The target was a MarR-family DNA-binding transcriptional regulator from Halopseudomonas, possibly a single domain of it. Its site was largely helical, with hydrophobic, polar and charged side chains.

Target sequence: MVQTIRDANLPLPGTHVRILKAVCYVQACTARRIAQRMRRDKAQITRVLNDLLEAGLISKACNPADKRSHLLHPTPAGEAMMQRIQELEQQTLTRMTCDLTQAEVEHFIRIAWHMTQNLEGDLPPDS

The starting design was a helical minibinder of 91 residues: NNMSPEGRLIAKFLRLFFKAQRYIIHFVRKVGLSKKKARYAELMAVLYVLLMLADGDDNEGTVPDVALDIGKEVNGTPDDELEKMFDEVDQ

Co-folded model of the target and the binder:
Amino acid sequence: MVQTIRDANLPLPGTHVRILKAVCYVQACTARRIAQRMRRDKAQITRVLNDLLEAGLISKACNPADKRSHLLHPTPAGEAMMQRIQELEQQTLTRMTCDLTQAEVEHFIRIAWHMTQNLEGDLPPDS
Amino acid sequence: NNMSPEGRLIAKFLRLFFKAQRYIIHFVRKVGLSKKKARYAELMAVLYVLLMLADGDDNEGTVPDVALDIGKEVNGTPDDELEKMFDEVDQ
């Protein structure tokens, strides 16, 4: 659970945020499309979608192209939540880099790249 | 030298981060994002990887979805254009 990060910075769990974004971004959005996009099974996606429906952040509509599925849309409350989430993400990034220079952030990225490349290359000999 | 539990968590972070950053760097170069937008995209990748790990999600297969979200938020790039760019990385 992202309790510490979520509680301090975001109003929803990370998976709920990403699914709400998918509903906002994906044209002709269905539970199946979200499951494919996120590479998760539909049952797990449906559970989060039900949470978002119950919270009034998304709604269902009939799908004229496929009567066996529903189109998902953000509600005005869901759009407002998206704007709030984007603002909070920007604030979180500012807090993450507080008192760090641009060079220090860039070095962190490069060090993480380097360590990852070491893991993907030949294993180093024993020291 | 079996990796400690802490070492396993770091390795998971680095693998998710690396995959996300490969997509983000390619996107930044392909679109020609400013340094400010590129920094923002890279930091968003860090945030989303941390959120994935906190959810108990270490599936590298979901990283392209994270990159799609970032491409849309940073530059408004449609998913189909992003998917083409990311296919180039996977080649």
């Amino acid at each position: 659970m992202v309790q510490t990060i979520r509680d301090a910075n975001l109003p929803l769990p990370g998976t709920h945020v990403r699914i709400l974004k998918a509903v906002c971004y994906v044209q002709a959005c269905t539970a199946r499309r979200i499951a494919q996009r996120m590479r998760r099974d539909k049952a797990q996606i449906t559970r989060v979608l039900n949470d978002l429906l119950e919270a009034g952040l998304i709604s269902k509509a009939c799908n004229p192209a496929d009567k066996r599925s529903h189109l998902l849309h953000p509600t005005p409350a869901g759009e407002a939540m998206m704007q709030r989430i984007q603002e909070l993400e920007q604030q979180t990034l500012t807090r993450m880099t507080c008192d760090l220079t641009q060079a220090e952030v860039e070095h962190f990225i490069r060090i993480a790249w380097h360590m990852t490349q070491n893991l993907e290359g030949d294993l180093p000999p024993d020291s | 030298n079996n990796m400690s539990p802490e070492g396993r968590l770091i390795a998971k972070f680095l693998r998710l981060f690396f995959k996300a950053q490969r997509y983000i760097i390619h996107f930044v170069r392909k679109v020609g994002l400013s340094k400010k937008k590129a920094r923002y995209a890279e930091l968003m990748a860090v945030l989303y990887v941390l959120l994935m790990l906190a959810d108990g999600d270490d599936n590298e297969g979901t990283v392209p979805d994270v990159a799609l979200d970032i491409g849309k938020e940073v530059n408004g790039t449609p998913d189909d254009e992003l998917e083409k760019m990311f296919d180039e990385v996977d080649q």

All structures and effects below came from prediction, and none was confirmed by experiment. Each round mutated the working design, the best binder so far, and was compared with it.

## Round 1: F13L + P64A

F13L + P64A lost on predicted affinity. Binder F13, in helix 1, had rested against target F108, while P64, in helix 3, only grazed target R39. Leucine offers less surface to an aromatic partner, but the variant could not be placed reliably, leaving the cause open.

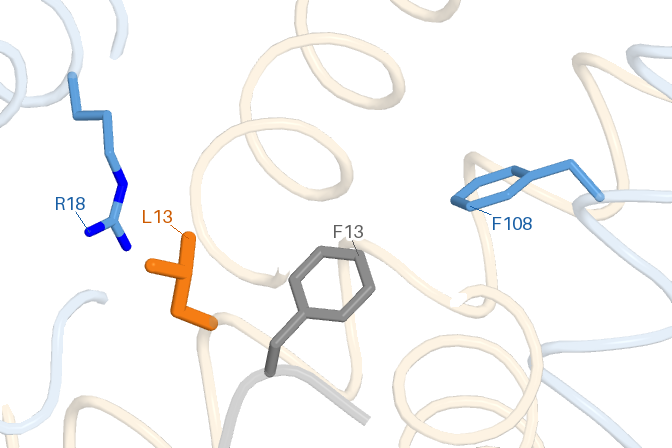
F13L laid onto the earlier pose near target R18 and F108, with the old side chain gray, the new one orange and target residues blue. In every panel, a dashed line is a polar contact in that particular model; only those that persist from model to model count as bonds in the text.

## Round 2: Y48G + D69S

Y48G + D69S was predicted to bind about as well as the working design and was not kept. Glycine in helix 2 gave up the tyrosine's hydrogen bonds to target K21 and E89. Serine, like the aspartate before it, brushed target K21 and Y25. A new salt bridge from binder D55 to target R6 may have compensated.

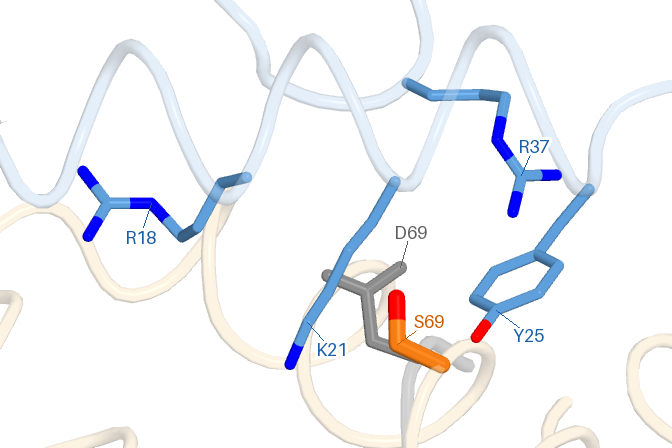
D69S with target R18, K21, Y25 and R37.

## Round 3: L14P + R39K

L14P + R39K gave a far looser predicted binder. Binder L14 had touched target A112 and M115 and made a backbone hydrogen bond to T116, while binder R39 lay against target Q102. No dependable pose emerged. Proline probably disrupted helix 1, though the lysine was not tested alone.

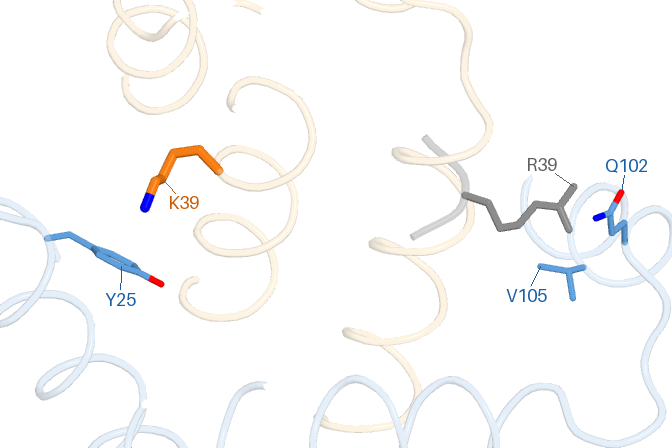
R39K laid onto the earlier pose near target Y25, Q102 and V105.

## Round 4: F13H + L50E

The F13H + L50E variant was a much weaker binder in the model, with an uncertain placement. Histidine replaced the phenylalanine beside target F108, and glutamate replaced a helix 2 leucine that skimmed target V2 and I5. Both brought polarity into hydrophobic surroundings, a plausible cost.

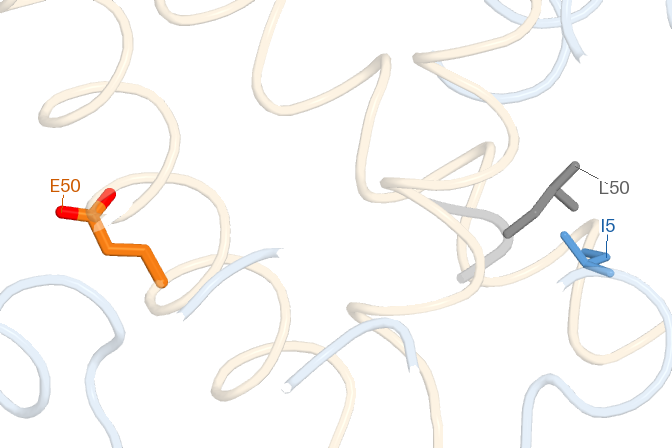
L50E laid onto the earlier pose near target I5.

## Round 5: I25M + T62S

I25M + T62S improved predicted binding and became the working design. Methionine in helix 1 kept the isoleucine's contact with target W113. In helix 3, threonine had made only glancing contacts, whereas serine hydrogen-bonded to target R40. Binder Y40 also gained a hydrogen bond to target Q90, and L47 reached target M96. Either mutation could have been responsible.

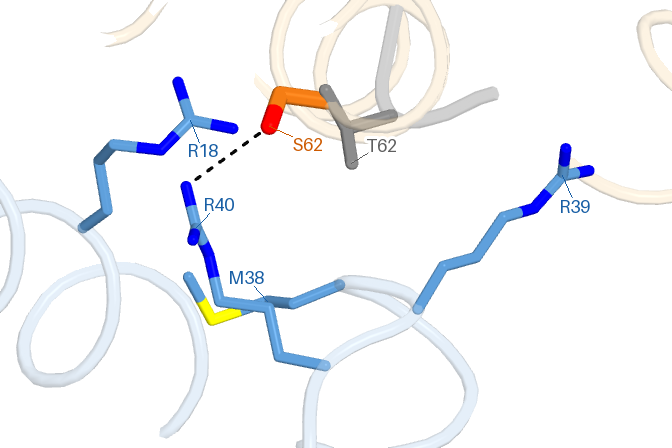
T62S with target R18, M38, R39 and R40.

## Round 6: F18D + L47I + A54S

F18D + L47I + A54S lost heavily on predicted affinity, and its pose was unreliable. Binder F18 had covered target W113, T116 and E120; L47 had nestled against target E89, T92, L93 and M96; and A54 had touched target R6. Trading a large ring for an acid near E120 seemed the likeliest penalty, although isoleucine's branching could also have spoiled the fit.

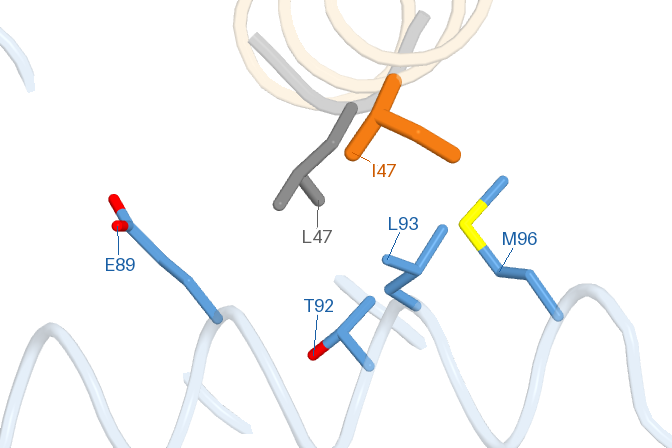
L47I with target E89, T92, L93 and M96.

## Round 7: M25L + D55T + K72Q

M25L + D55T + K72Q was predicted to be a far worse binder. Binder M25 had contacted target W113, K72 had leaned on target Y25, and D55 had only skirted target R6 and G14. The variant had no trustworthy pose, and the old contacts did not explain so large a loss.

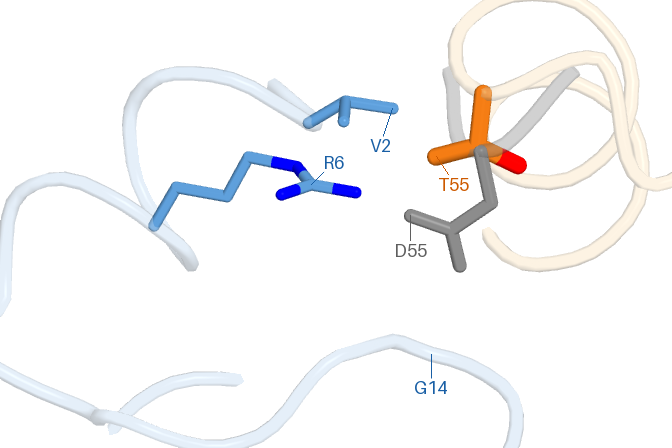
D55T with target V2, R6 and G14.

## Round 8: Y48E + V66Y

Y48E + V66Y produced a much looser modelled binder that could not be positioned with confidence. Binder Y48 had hydrogen-bonded to target K21 and E89, and V66 had lightly touched target R18. Since glycine at 48 had been tolerated, repulsion from E89 or crowding by the new tyrosine was more plausible than simple loss of the old ring.

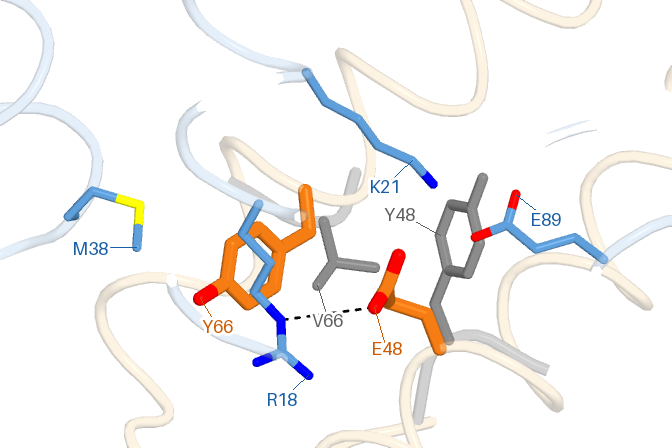
Y48E and V66Y with target R18, K21, M38 and E89.

## Round 9: A38K + P64E

The A38K + P64E variant was a stronger predicted binder and was carried forward. Neither alanine nor lysine at binder position 38 held a steady target contact. Glutamate at 64, however, turned proline's marginal contact with target R39 into a salt bridge, and binder V46 gained contact with target M96. Charge pairing was a reasonable explanation, since alanine at 64 could not have offered it.

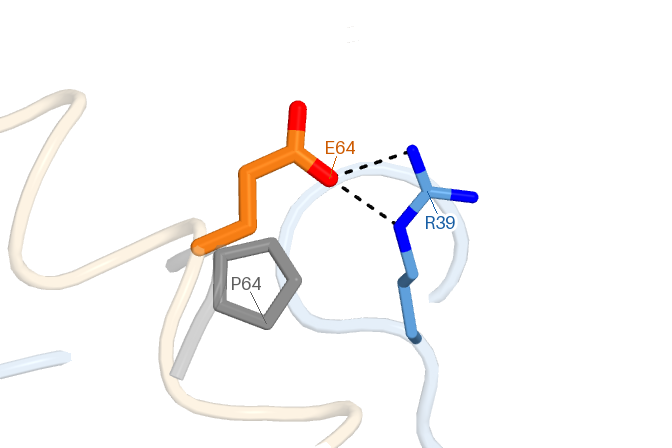
P64E with target R39.

## Round 10: R22N + D69Y

R22N + D69Y made predicted binding far worse. The shorter asparagine in helix 1 nearly lost the arginine's contact with target W113. Tyrosine at 69 lay against target K21, A22 and Y25 but forfeited the aspartate's salt bridge to target R37, which binder L68 also stopped touching. Serine at 69 had been tolerated earlier, so tyrosine's bulk or the lost W113 contact may have mattered more than charge.

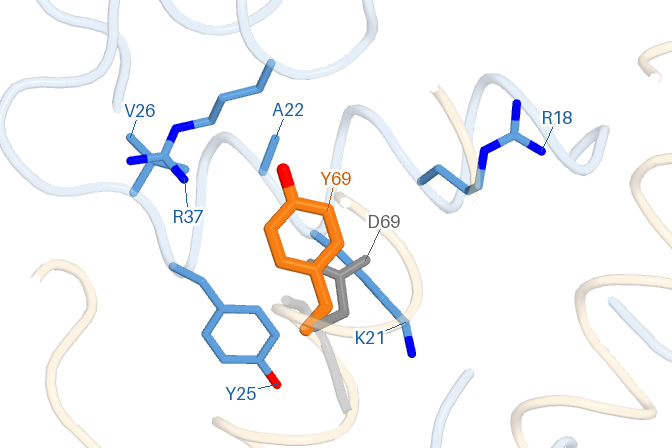
D69Y with target K21, A22, Y25 and R37.

## Round 11: L14F + D65K

L14F + D65K lost by a wide margin on predicted affinity and yielded no credible pose. Binder L14 had fitted against target A112 and M115, where phenylalanine may have been too large. Binder D65 had touched target M38 and paired with R18, so lysine probably met repulsion in this arginine-rich region.

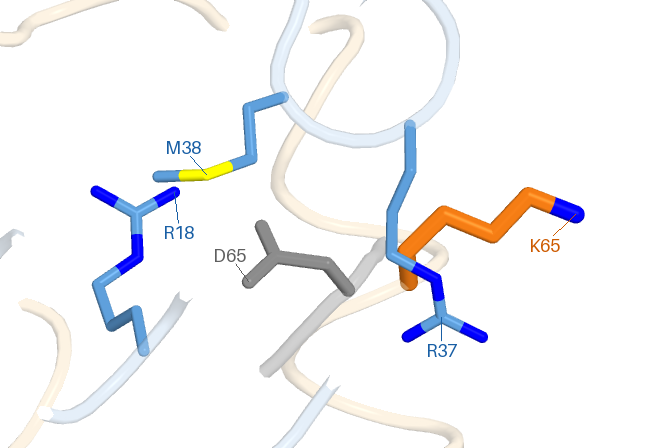
D65K with target R18, R37 and M38.

## Round 12: Q21L + Y48Q

Q21L + Y48Q was computed to be a far worse binder. Binder Q21 had rested on target W113, while Y48 had contacted target V17 and R18 and hydrogen-bonded to K21 and E89. Both sites changed in shape and polarity, but without a reliable pose neither could be singled out.

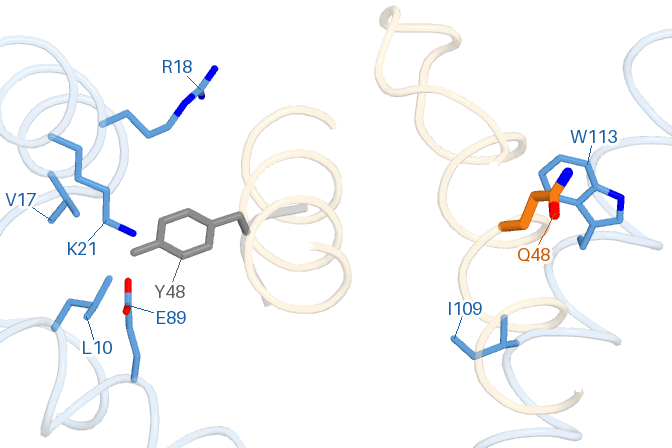
Y48Q laid onto the earlier pose near target V17, R18, K21 and E89.

## Round 13: R39I + E42T + Y48Q

R39I + E42T + Y48Q gave a tighter predicted binder and became the working design. In helix 2, isoleucine exchanged the arginine's contact with target Q102 for one with I109. Threonine kept the glutamate's contact with target I109 and added a hydrogen bond to W113. Uncharged side chains plausibly suited this hydrophobic patch. Glutamine at 48 retained only the hydrogen bond to target E89.

Helix 1 contacts also shifted: binder F18 gained target M115 and L119, and Q21 gained target T116, while F13, L14 and F17 lost contacts. The presence of Y48Q here suggested that round 12's loss came from Q21L or from that particular combination.

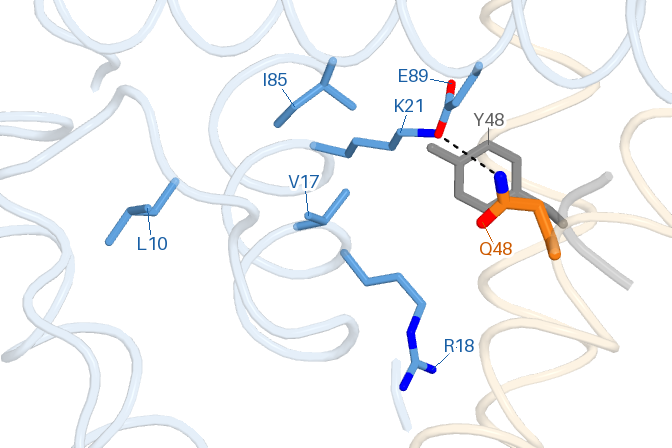
Y48Q with target V17, R18, K21 and E89.

## Round 14: D69N + E73D

The D69N + E73D variant was roughly equivalent in predicted binding and was not retained. Asparagine stayed against target K21 and Y25, replacing the salt bridge to R37 with a hydrogen bond. Aspartate at 73 preserved the glutamate's salt bridge to target K21 and hydrogen bond to Y25, and remained near the like-charged E89. These conservative changes apparently preserved enough of the polar network.

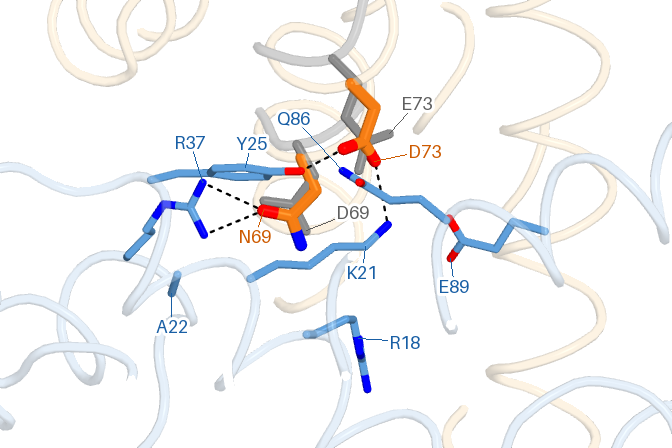
E73D and D69N with target K21, Y25, R37 and E89.

## Round 15: E73K + E83A

E73K + E83A worsened predicted binding. Lysine formed a salt bridge with target E89, but lost the hydrogen bond to Y25 and faced K21 with like charge. Alanine in helix 4 removed a salt bridge to target R33, and binder D69 switched its pairing from target R37 to K21. Relieving one repulsion had created another, perhaps a costlier one.

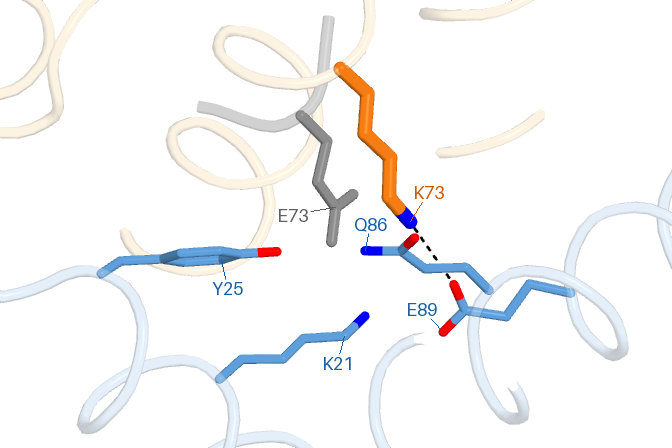
E73K with target K21, Y25, Q86 and E89.

## Round 16: D65S + E83Q

D65S + E83Q won on predicted affinity and was kept. Serine sat against target R37 and M38 without the aspartate's salt bridge to R37. Glutamine lost the salt bridge to target R33 and only brushed R37. The contacts did not explain the gain. The R33 pairing nevertheless appeared dispensable, which pointed toward E73K as the problem in round 15.

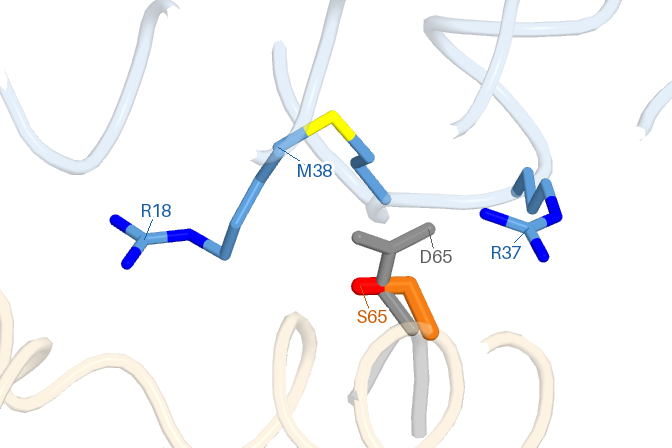
D65S with target R18, R37 and M38.

## Round 17: M44Q + G61A + L68P

M44Q + G61A + L68P was predicted to be a far worse binder. Glutamine kept the methionine's contact with target L93 but lost E89. Alanine made firmer contact with target R39 than glycine had, while proline largely withdrew from target R37, where leucine had rested. Binder L43, D69 and D79 also lost contacts. Distortion of helix 3 by proline and added polarity beside L93 were both plausible causes.

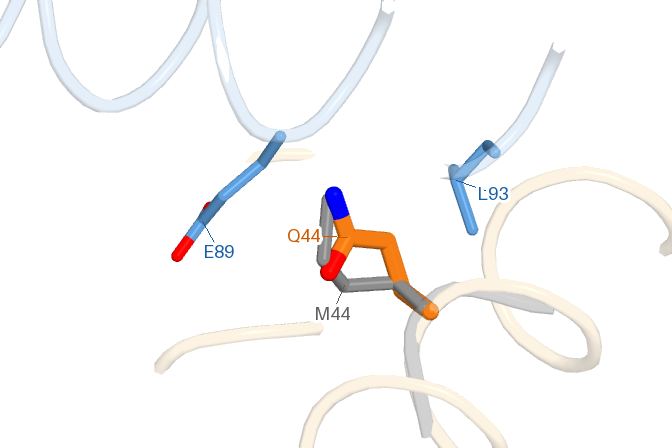
M44Q with target E89 and L93.

## The final design

The best design came from round 16 and carried I25M + A38K + R39I + E42T + Y48Q + T62S + P64E + D65S + E83Q. It had a confidently modelled interface and far better predicted binding than the start.

Final sequence: NNMSPEGRLIAKFLRLFFKAQRYIMHFVRKVGLSKKKKIYATLMAVLQVLLMLADGDDNEGSVESVALDIGKEVNGTPDDELQKMFDEVDQ

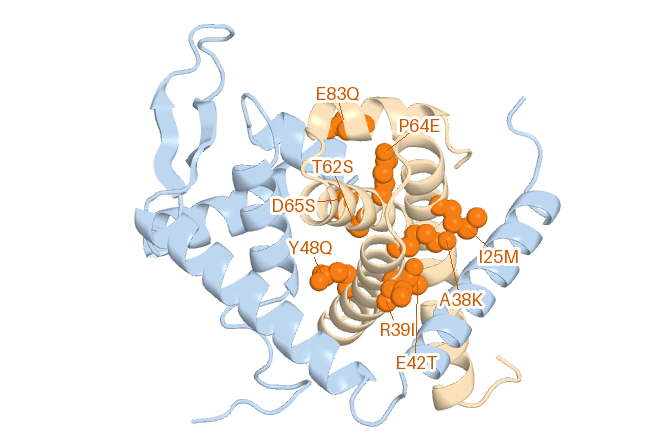
The final complex, with the target pale blue, the binder pale orange and side chains differing from the start shown as orange spheres.

Because mutations came in groups, the preferences at individual positions remained inferences. The predictions favored hydrophobic coverage of the target surface from L93 to L119, supplied by binder F17, F18 and M25 in helix 1 and I39, L43, M44, V46 and L47 in helix 2. Neutral hydrogen-bonding side chains suited binder positions 42, 48 and 62, facing target W113, E89 and R40.

Along the target's basic surface, the predictions favored acids at binder 64 and 73, opposite target R39 and K21, supported by binder D57 and D79. Not every position there needed a charge: serine served at 65, and asparagine was tolerated at 69. The changes to avoid, as far as the grouped results showed, were prolines within helices, polar replacements for hydrophobic contacts, lysine at 65 or 73, and added aromatic bulk at 14, 66 or 69.